# Mutating an antibody Fv against a DUF4926 protein

The target, a DUF4926 domain-containing protein from Rhodospirillales: MQVVYVYQGGRDQALEGEVLELFPGARTLAATPGMQGMTEVTLEFPGGPVPDAVDRLRAMPRIVDAAPGSLGEGA

The starting Fv: VH: QVKLVESGGGVVQPGRSLRLSCEASGFTFRYYFMHWVRQAPGKGLEWVAVINKDGTTTYYADSVKGRFTISRDNSKNTVFMQMDSLRAEDTAVYYCHRIDYLPRYRNDYWGQGTLVTVSS VL: DIQMTQSPSTLSASVGDRVTITCRASQFIDGYLAWYQQKPGKAPKLLIYKASNLKSGVPSRFSGSGSETHFTLTISSLQPDDVATYYCQEYDSQPLTFGQGTKVEIK

Numbering is sequential along each chain. Antibody residues are marked VH or VL, and unmarked residues belong to the target. The structures were predicted, and every verdict on binding was computed from them rather than measured.

At the outset, CDR-H3 lay against the target's strands, with VH Y101 beside M35 and V64 and VH L102 on V4, V6 and D65 to A67. CDR-H1 and CDR-H2 met the helix around R58 and the following loop, while VL covered G34 to Q36.

## Trial 1: VH K53E and VH Y101V

VH K53, in CDR-H2, hydrogen-bonded to the backbone of R58, M60 and I63. VH Y101, in CDR-H3, packed against M35, Q36, M38 and V64. Predicted affinity after both mutations stood far below that of the running best.

The variant could not be placed reliably on the target. Glutamate cannot donate hydrogen bonds to backbone carbonyls, and valine fills less space than tyrosine, so either could have been responsible.

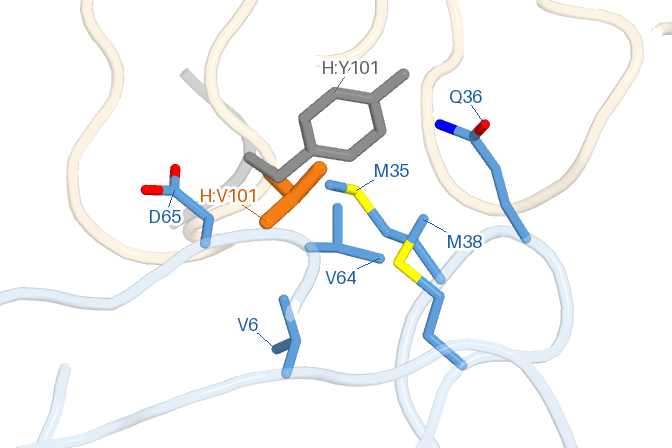
VH Y101V laid onto the earlier pose near M35, M38 and V64, with the old side chain gray, the new one orange and target residues blue. Here and below, any dashes link polar atoms that lie close in one sampled model; a bond that most other predictions lack is treated as absent in the text.

## Trial 2: VH P103S

VH P103, in CDR-H3, had no stable contact with the target. The mutation was predicted to benefit binding and was carried forward.

Serine hydrogen-bonded to the strand residue E40 through both side chain and backbone, and VH R104 gained a bond to the G69 backbone. Proline has neither a hydroxyl nor a backbone NH, which probably explains the gain.

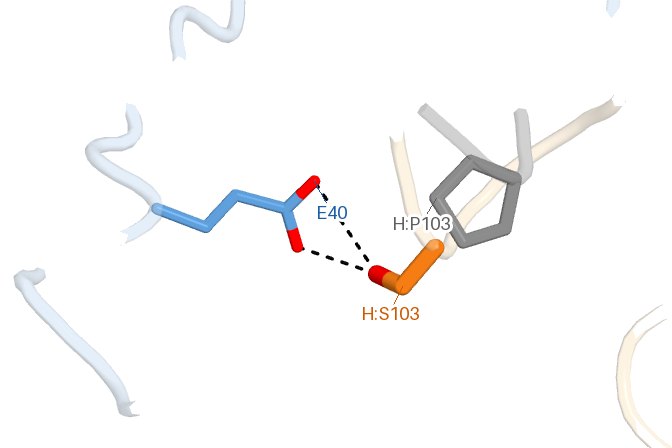
VH P103S beside E40, with the old binder laid onto the new pose.

## Trial 3: VL Y91W

VL Y91, in CDR-L3, rested on M35 and bonded through its backbone to Q36. Under Y91W, modelled binding was much worse.

Tryptophan still touched M35, but the Q36 bond disappeared. The larger ring may have displaced the backbone.

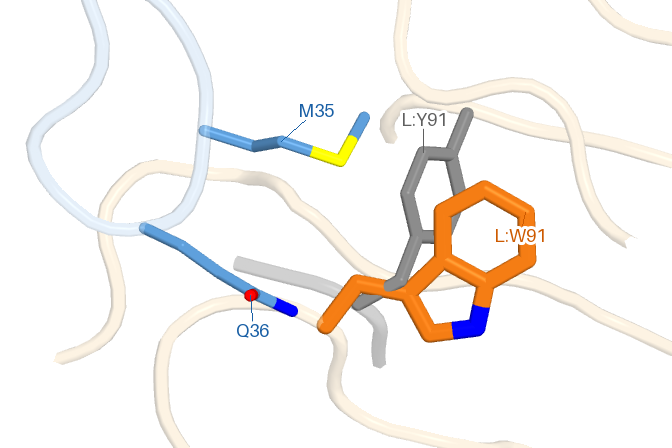
VL Y91W beside M35 and Q36.

## Trial 4: VH Y101L

VH Y101 contacted M35, M38 and V64, with a backbone hydrogen bond to D65. Computed affinity after Y101L fell far below that of the running best.

Leucine kept these contacts except for M38. Hydrophobicity alone was apparently insufficient, and tyrosine's particular shape seemed to matter.

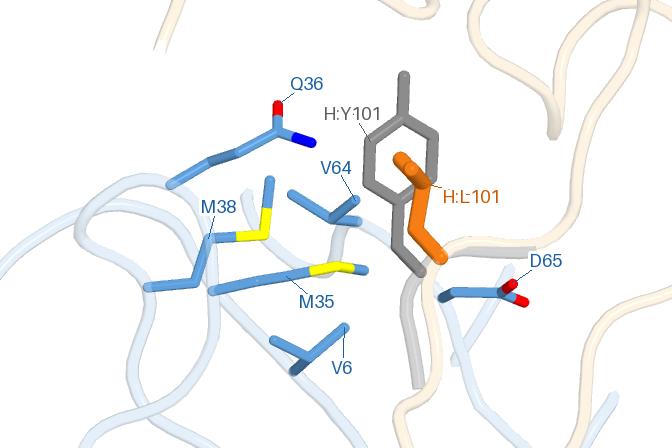
VH Y101L among M35, M38, V64 and D65.

## Trial 5: VH S103A

VH S103 held E40 through its side chain and backbone. Replacing it with alanine was predicted to be detrimental to binding.

Both kinds of bond vanished, although VH Y101 picked up Q36. Since alanine retains a backbone NH, the hydroxyl probably helped hold the loop against E40.

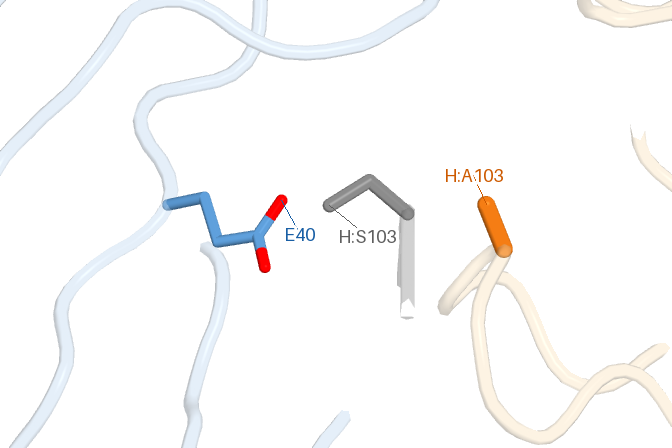
VH S103A beside E40.

## Trial 6: VH S103K and VL K55Y

VH S103 bonded to E40, while VL K55, in CDR-L2, formed a salt bridge with the loop residue E73. Under these mutations, predicted binding was essentially unaffected, and neither was kept.

VH K103 retained the backbone bond to E40 and added bonds to T32 and the P33 backbone. VL Y55 made no lasting contact, and the bonds from VH Y32 to R58 and VH Y101 to D65 were lost. Gains and losses may have cancelled.

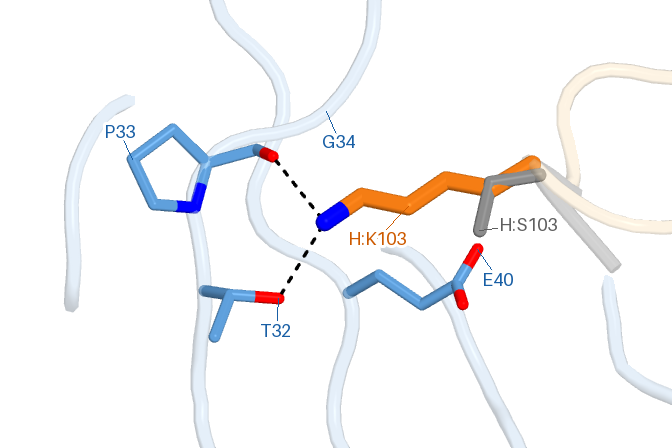
VH S103K near T32, P33 and E40.

## Trial 7: VH Y105V

VH Y105, in CDR-H3, lay on A67, G72 and G74, toward the target's C-terminus. Expected affinity after Y105V stood about level with that of the running best, which was retained.

Valine made no steady contact, and VH R104 lost its bond to G69. The ring's packing seemed to bring little net benefit.

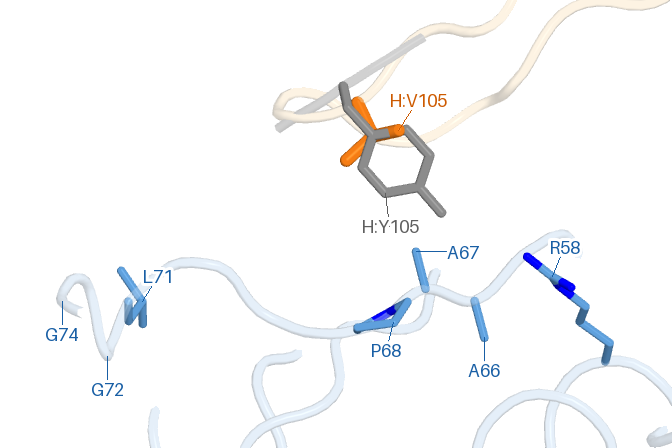
VH Y105V near A67, G72 and G74.

## Trial 8: VH D100E and VH S103E

VH D100, in CDR-H3, sat near the like-charged D65, and VH S103 bonded to E40. Together, the mutations were predicted to harm binding.

VH E100 formed a salt bridge with R58 but remained near D65, while VH E103 lost hold of E40. An acid beside E40 was plausibly unfavorable, though the mutations were not separated.

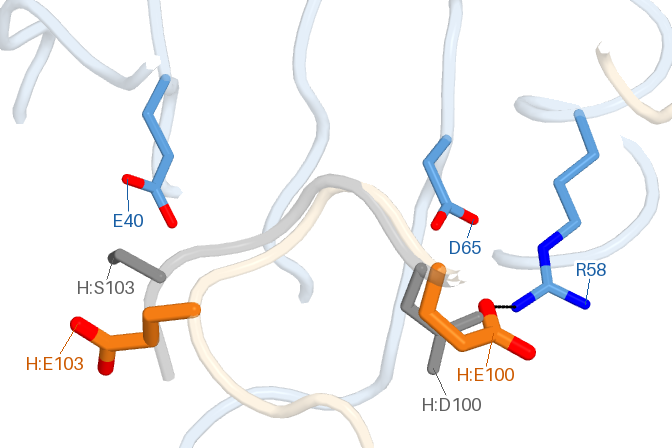
VH D100E and VH S103E with E40, R58 and D65.

## Trial 9: VL Y91I and VL S93G

In CDR-L3, VL Y91 engaged M35 and Q36, while VL S93 only grazed Q36. Under this pair, modelled binding was worse.

VL I91 kept M35 but lost the Q36 bond, as tryptophan had, and VL Q94 lost its bond to Q36 too. New bonds from VL G93 and VL D92 to Q36, and from VL Y32 to P33, apparently did not compensate.

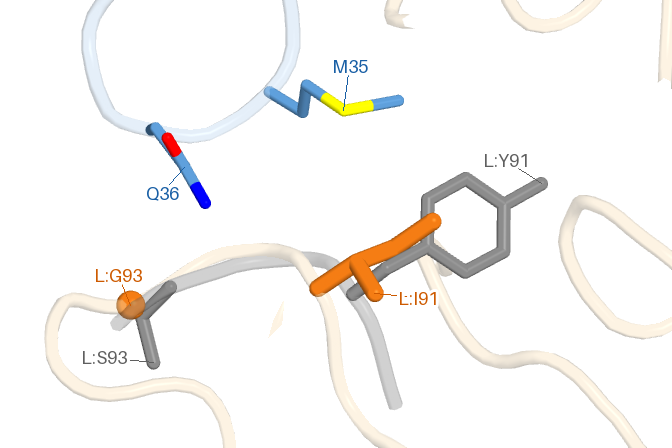
VL Y91I and VL S93G beside M35 and Q36.

## Trial 10: VH R104L and VH N107F

In CDR-H3, VH R104 touched V4 and bonded to T42 and the G69 backbone, while VH N107 brushed E73 and G74. Predicted affinity after these mutations stayed about level with that of the running best, and neither was adopted.

Leucine merely packed on G69, and phenylalanine found no stable partner. The arginine's bonds therefore seemed dispensable, at least in this combination.

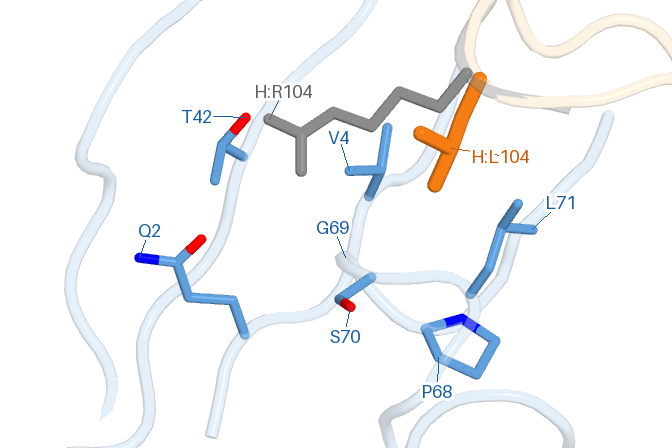
VH R104L near V4, T42 and G69.

## Trial 11: VL Y91T

VL Y91 again supplied the M35 packing and a backbone bond to Q36. Threonine here was predicted to be highly detrimental to binding.

No reliable pose emerged. With larger and smaller replacements both faring poorly, tyrosine probably had the right shape to cover M35 while positioning its backbone for Q36.

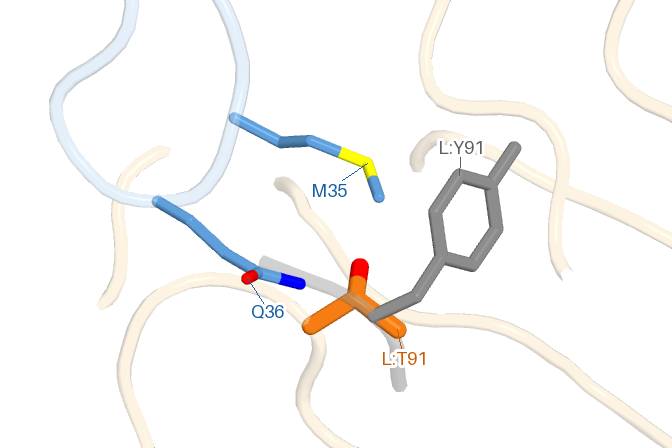
VL Y91T with M35 and Q36.

## Trial 12: VH Y105F

VH Y105 still lay against A67, G72 and G74. Under Y105F, computed binding was about the same, so tyrosine stayed.

Phenylalanine packed on A67, L71 and E73, and VH Y32 lost its packing on R58. Neither the tyrosine hydroxyl nor its exact contacts appeared important.

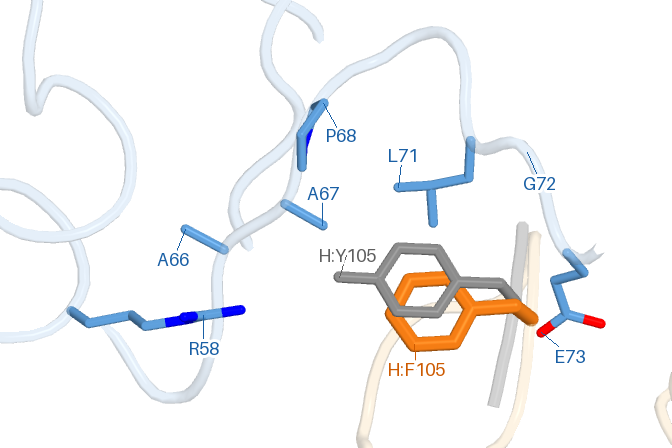
VH Y105F near A67, L71 and E73.

## Trial 13: VH Y105S

This mutation replaced the same ring on A67, G72 and G74 with a small polar side chain. Predicted affinity rose above that of the running best, and the serine was carried forward.

Serine had no steady target contact, and VH L102 lost a contact with E40, so the contacts did not explain the gain. Because valine had been neutral, polarity or loop conformation may have mattered more than simply removing the ring.

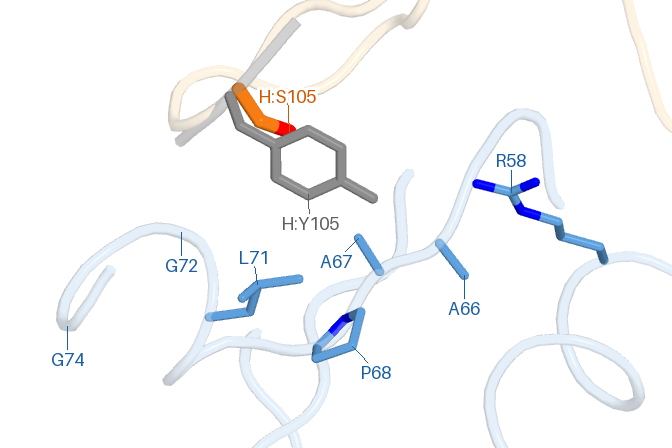
VH Y105S near A67, G72 and G74.

## Trial 14: VH S105Q and VL L96M

VH S105 made no lasting contact, and VL L96, in CDR-L3, just reached Q36. The pair was predicted to benefit binding, and both mutations were kept.

Glutamine skimmed A67, L71 and G72, methionine still only grazed Q36, and VL S56 gained packing on E73. These light contacts did not show which mutation had helped.

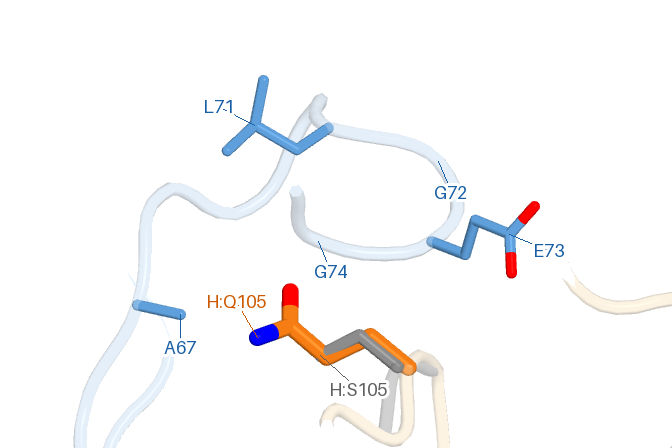
VH S105Q near A67, L71 and G72.

## Trial 15: VH R106Y and VL D92K

VH R106, in CDR-H3, had no stable target partner, while VL D92, in CDR-L3, bonded backbone to backbone with Q36. Under these mutations, predicted binding was worse.

Lysine preserved that bond and tyrosine brushed M35, but VL Y49, VL K55 and VL S56 all lost contact with E73. The cost may have been indirect and could not be assigned to either mutation.

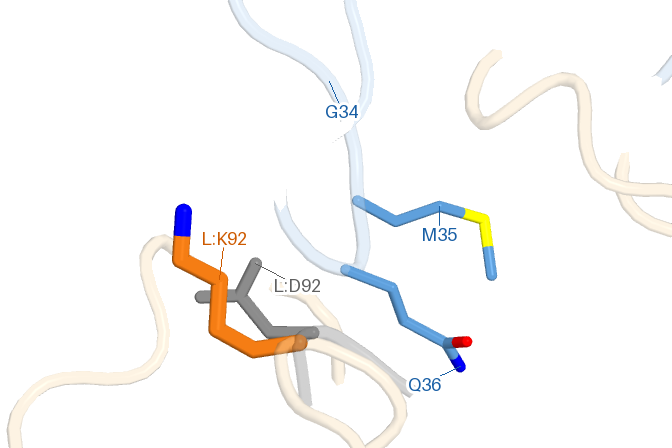
VL D92K near G34, M35 and Q36.

## Trial 16: VH Y101W and VH N107S

VH Y101 contacted M35, M38, V64 and D65, and VH N107 now packed on G74. Modelled affinity after these mutations stood far below that of the running best.

Tryptophan kept the tyrosine's contacts and added Q36, while serine lost G74. The contacts hardly explained so large a drop. A tight shape requirement at VH 101 would fit the leucine result, but N107S may have contributed.

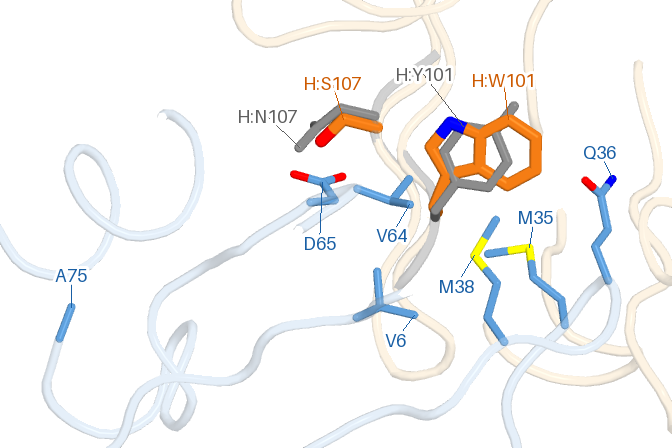
VH Y101W and VH N107S with M35, M38, V64 and A75.

## Trial 17: VH Y32L and VH L102M

VH Y32, in CDR-H1, packed on and hydrogen-bonded to R58, while VH L102 covered V4, V6 and D65 to A67. The mutations were predicted to be detrimental to binding.

Methionine kept the same partners, but VH L32 could only pack on R58. VH R98 also came near R58, a like charge. These changes may have outweighed new contacts from VH T28 and VH Y31 to D55, though a poorer methionine fit remained possible.

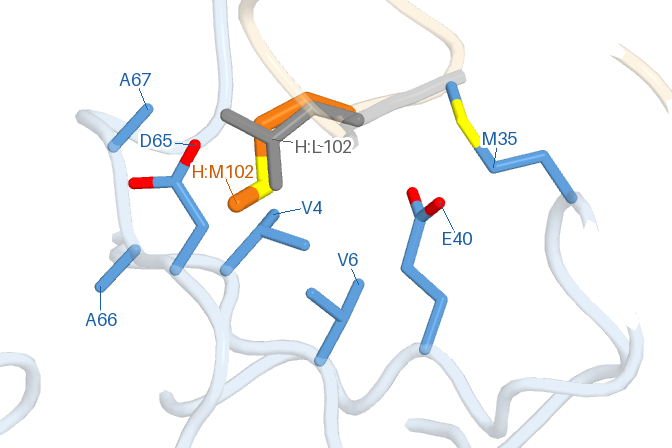
VH L102M against V4, V6, D65, A66 and A67.

## Trial 18: VL M96L

VL M96 lightly touched Q36, and this mutation restored the original leucine. Under M96L, computed binding was worse.

Leucine touched Q36 just as lightly, and VL Q94 gained packing there, leaving the loss unexplained by contacts. The reversal did show that the predictions preferred methionine alongside VH Q105.

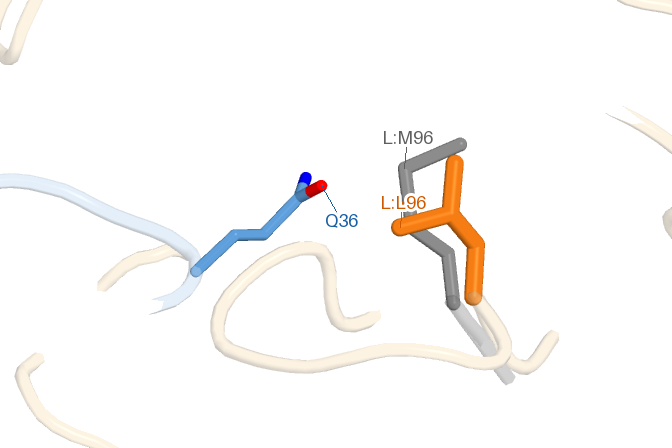
VL M96L beside Q36.

## The final design and what the target wants

The best design came from trial 14 and carried VH P103S, VH Y105Q and VL L96M. It was predicted to bind far better than the start, with a confidently modelled interface.

Its sequence: VH: QVKLVESGGGVVQPGRSLRLSCEASGFTFRYYFMHWVRQAPGKGLEWVAVINKDGTTTYYADSVKGRFTISRDNSKNTVFMQMDSLRAEDTAVYYCHRIDYLSRQRNDYWGQGTLVTVSS VL: DIQMTQSPSTLSASVGDRVTITCRASQFIDGYLAWYQQKPGKAPKLLIYKASNLKSGVPSRFSGSGSETHFTLTISSLQPDDVATYYCQEYDSQPMTFGQGTKVEIK

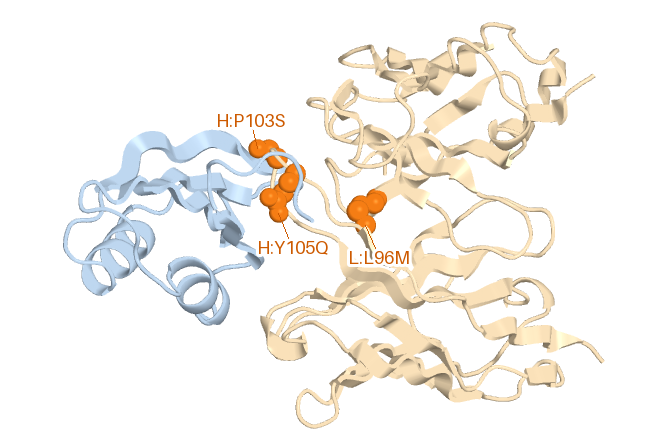
The final complex, with the target pale blue, the binder pale orange and side chains that differ from the start as orange spheres.

The predictions favored tyrosines at VH 101 and VL 91, both packed on M35, with backbone bonds to D65 and Q36 respectively. Around them, the interface retained VH L102 on the hydrophobic strand surface, VH Y32 on R58, VH K53 against the backbone of R58, M60 and I63, and CDR-L2 on E73. Mutations at those supporting sites came only in pairs, so their individual needs were less certain.

The predictions also favored a hydrogen-bond donor facing E40 at VH 103, most clearly serine, along with a polar residue at VH 105 and methionine at VL 96. They argued against replacing either central tyrosine, even with a larger aromatic, and against proline, alanine or probably an acid at VH 103.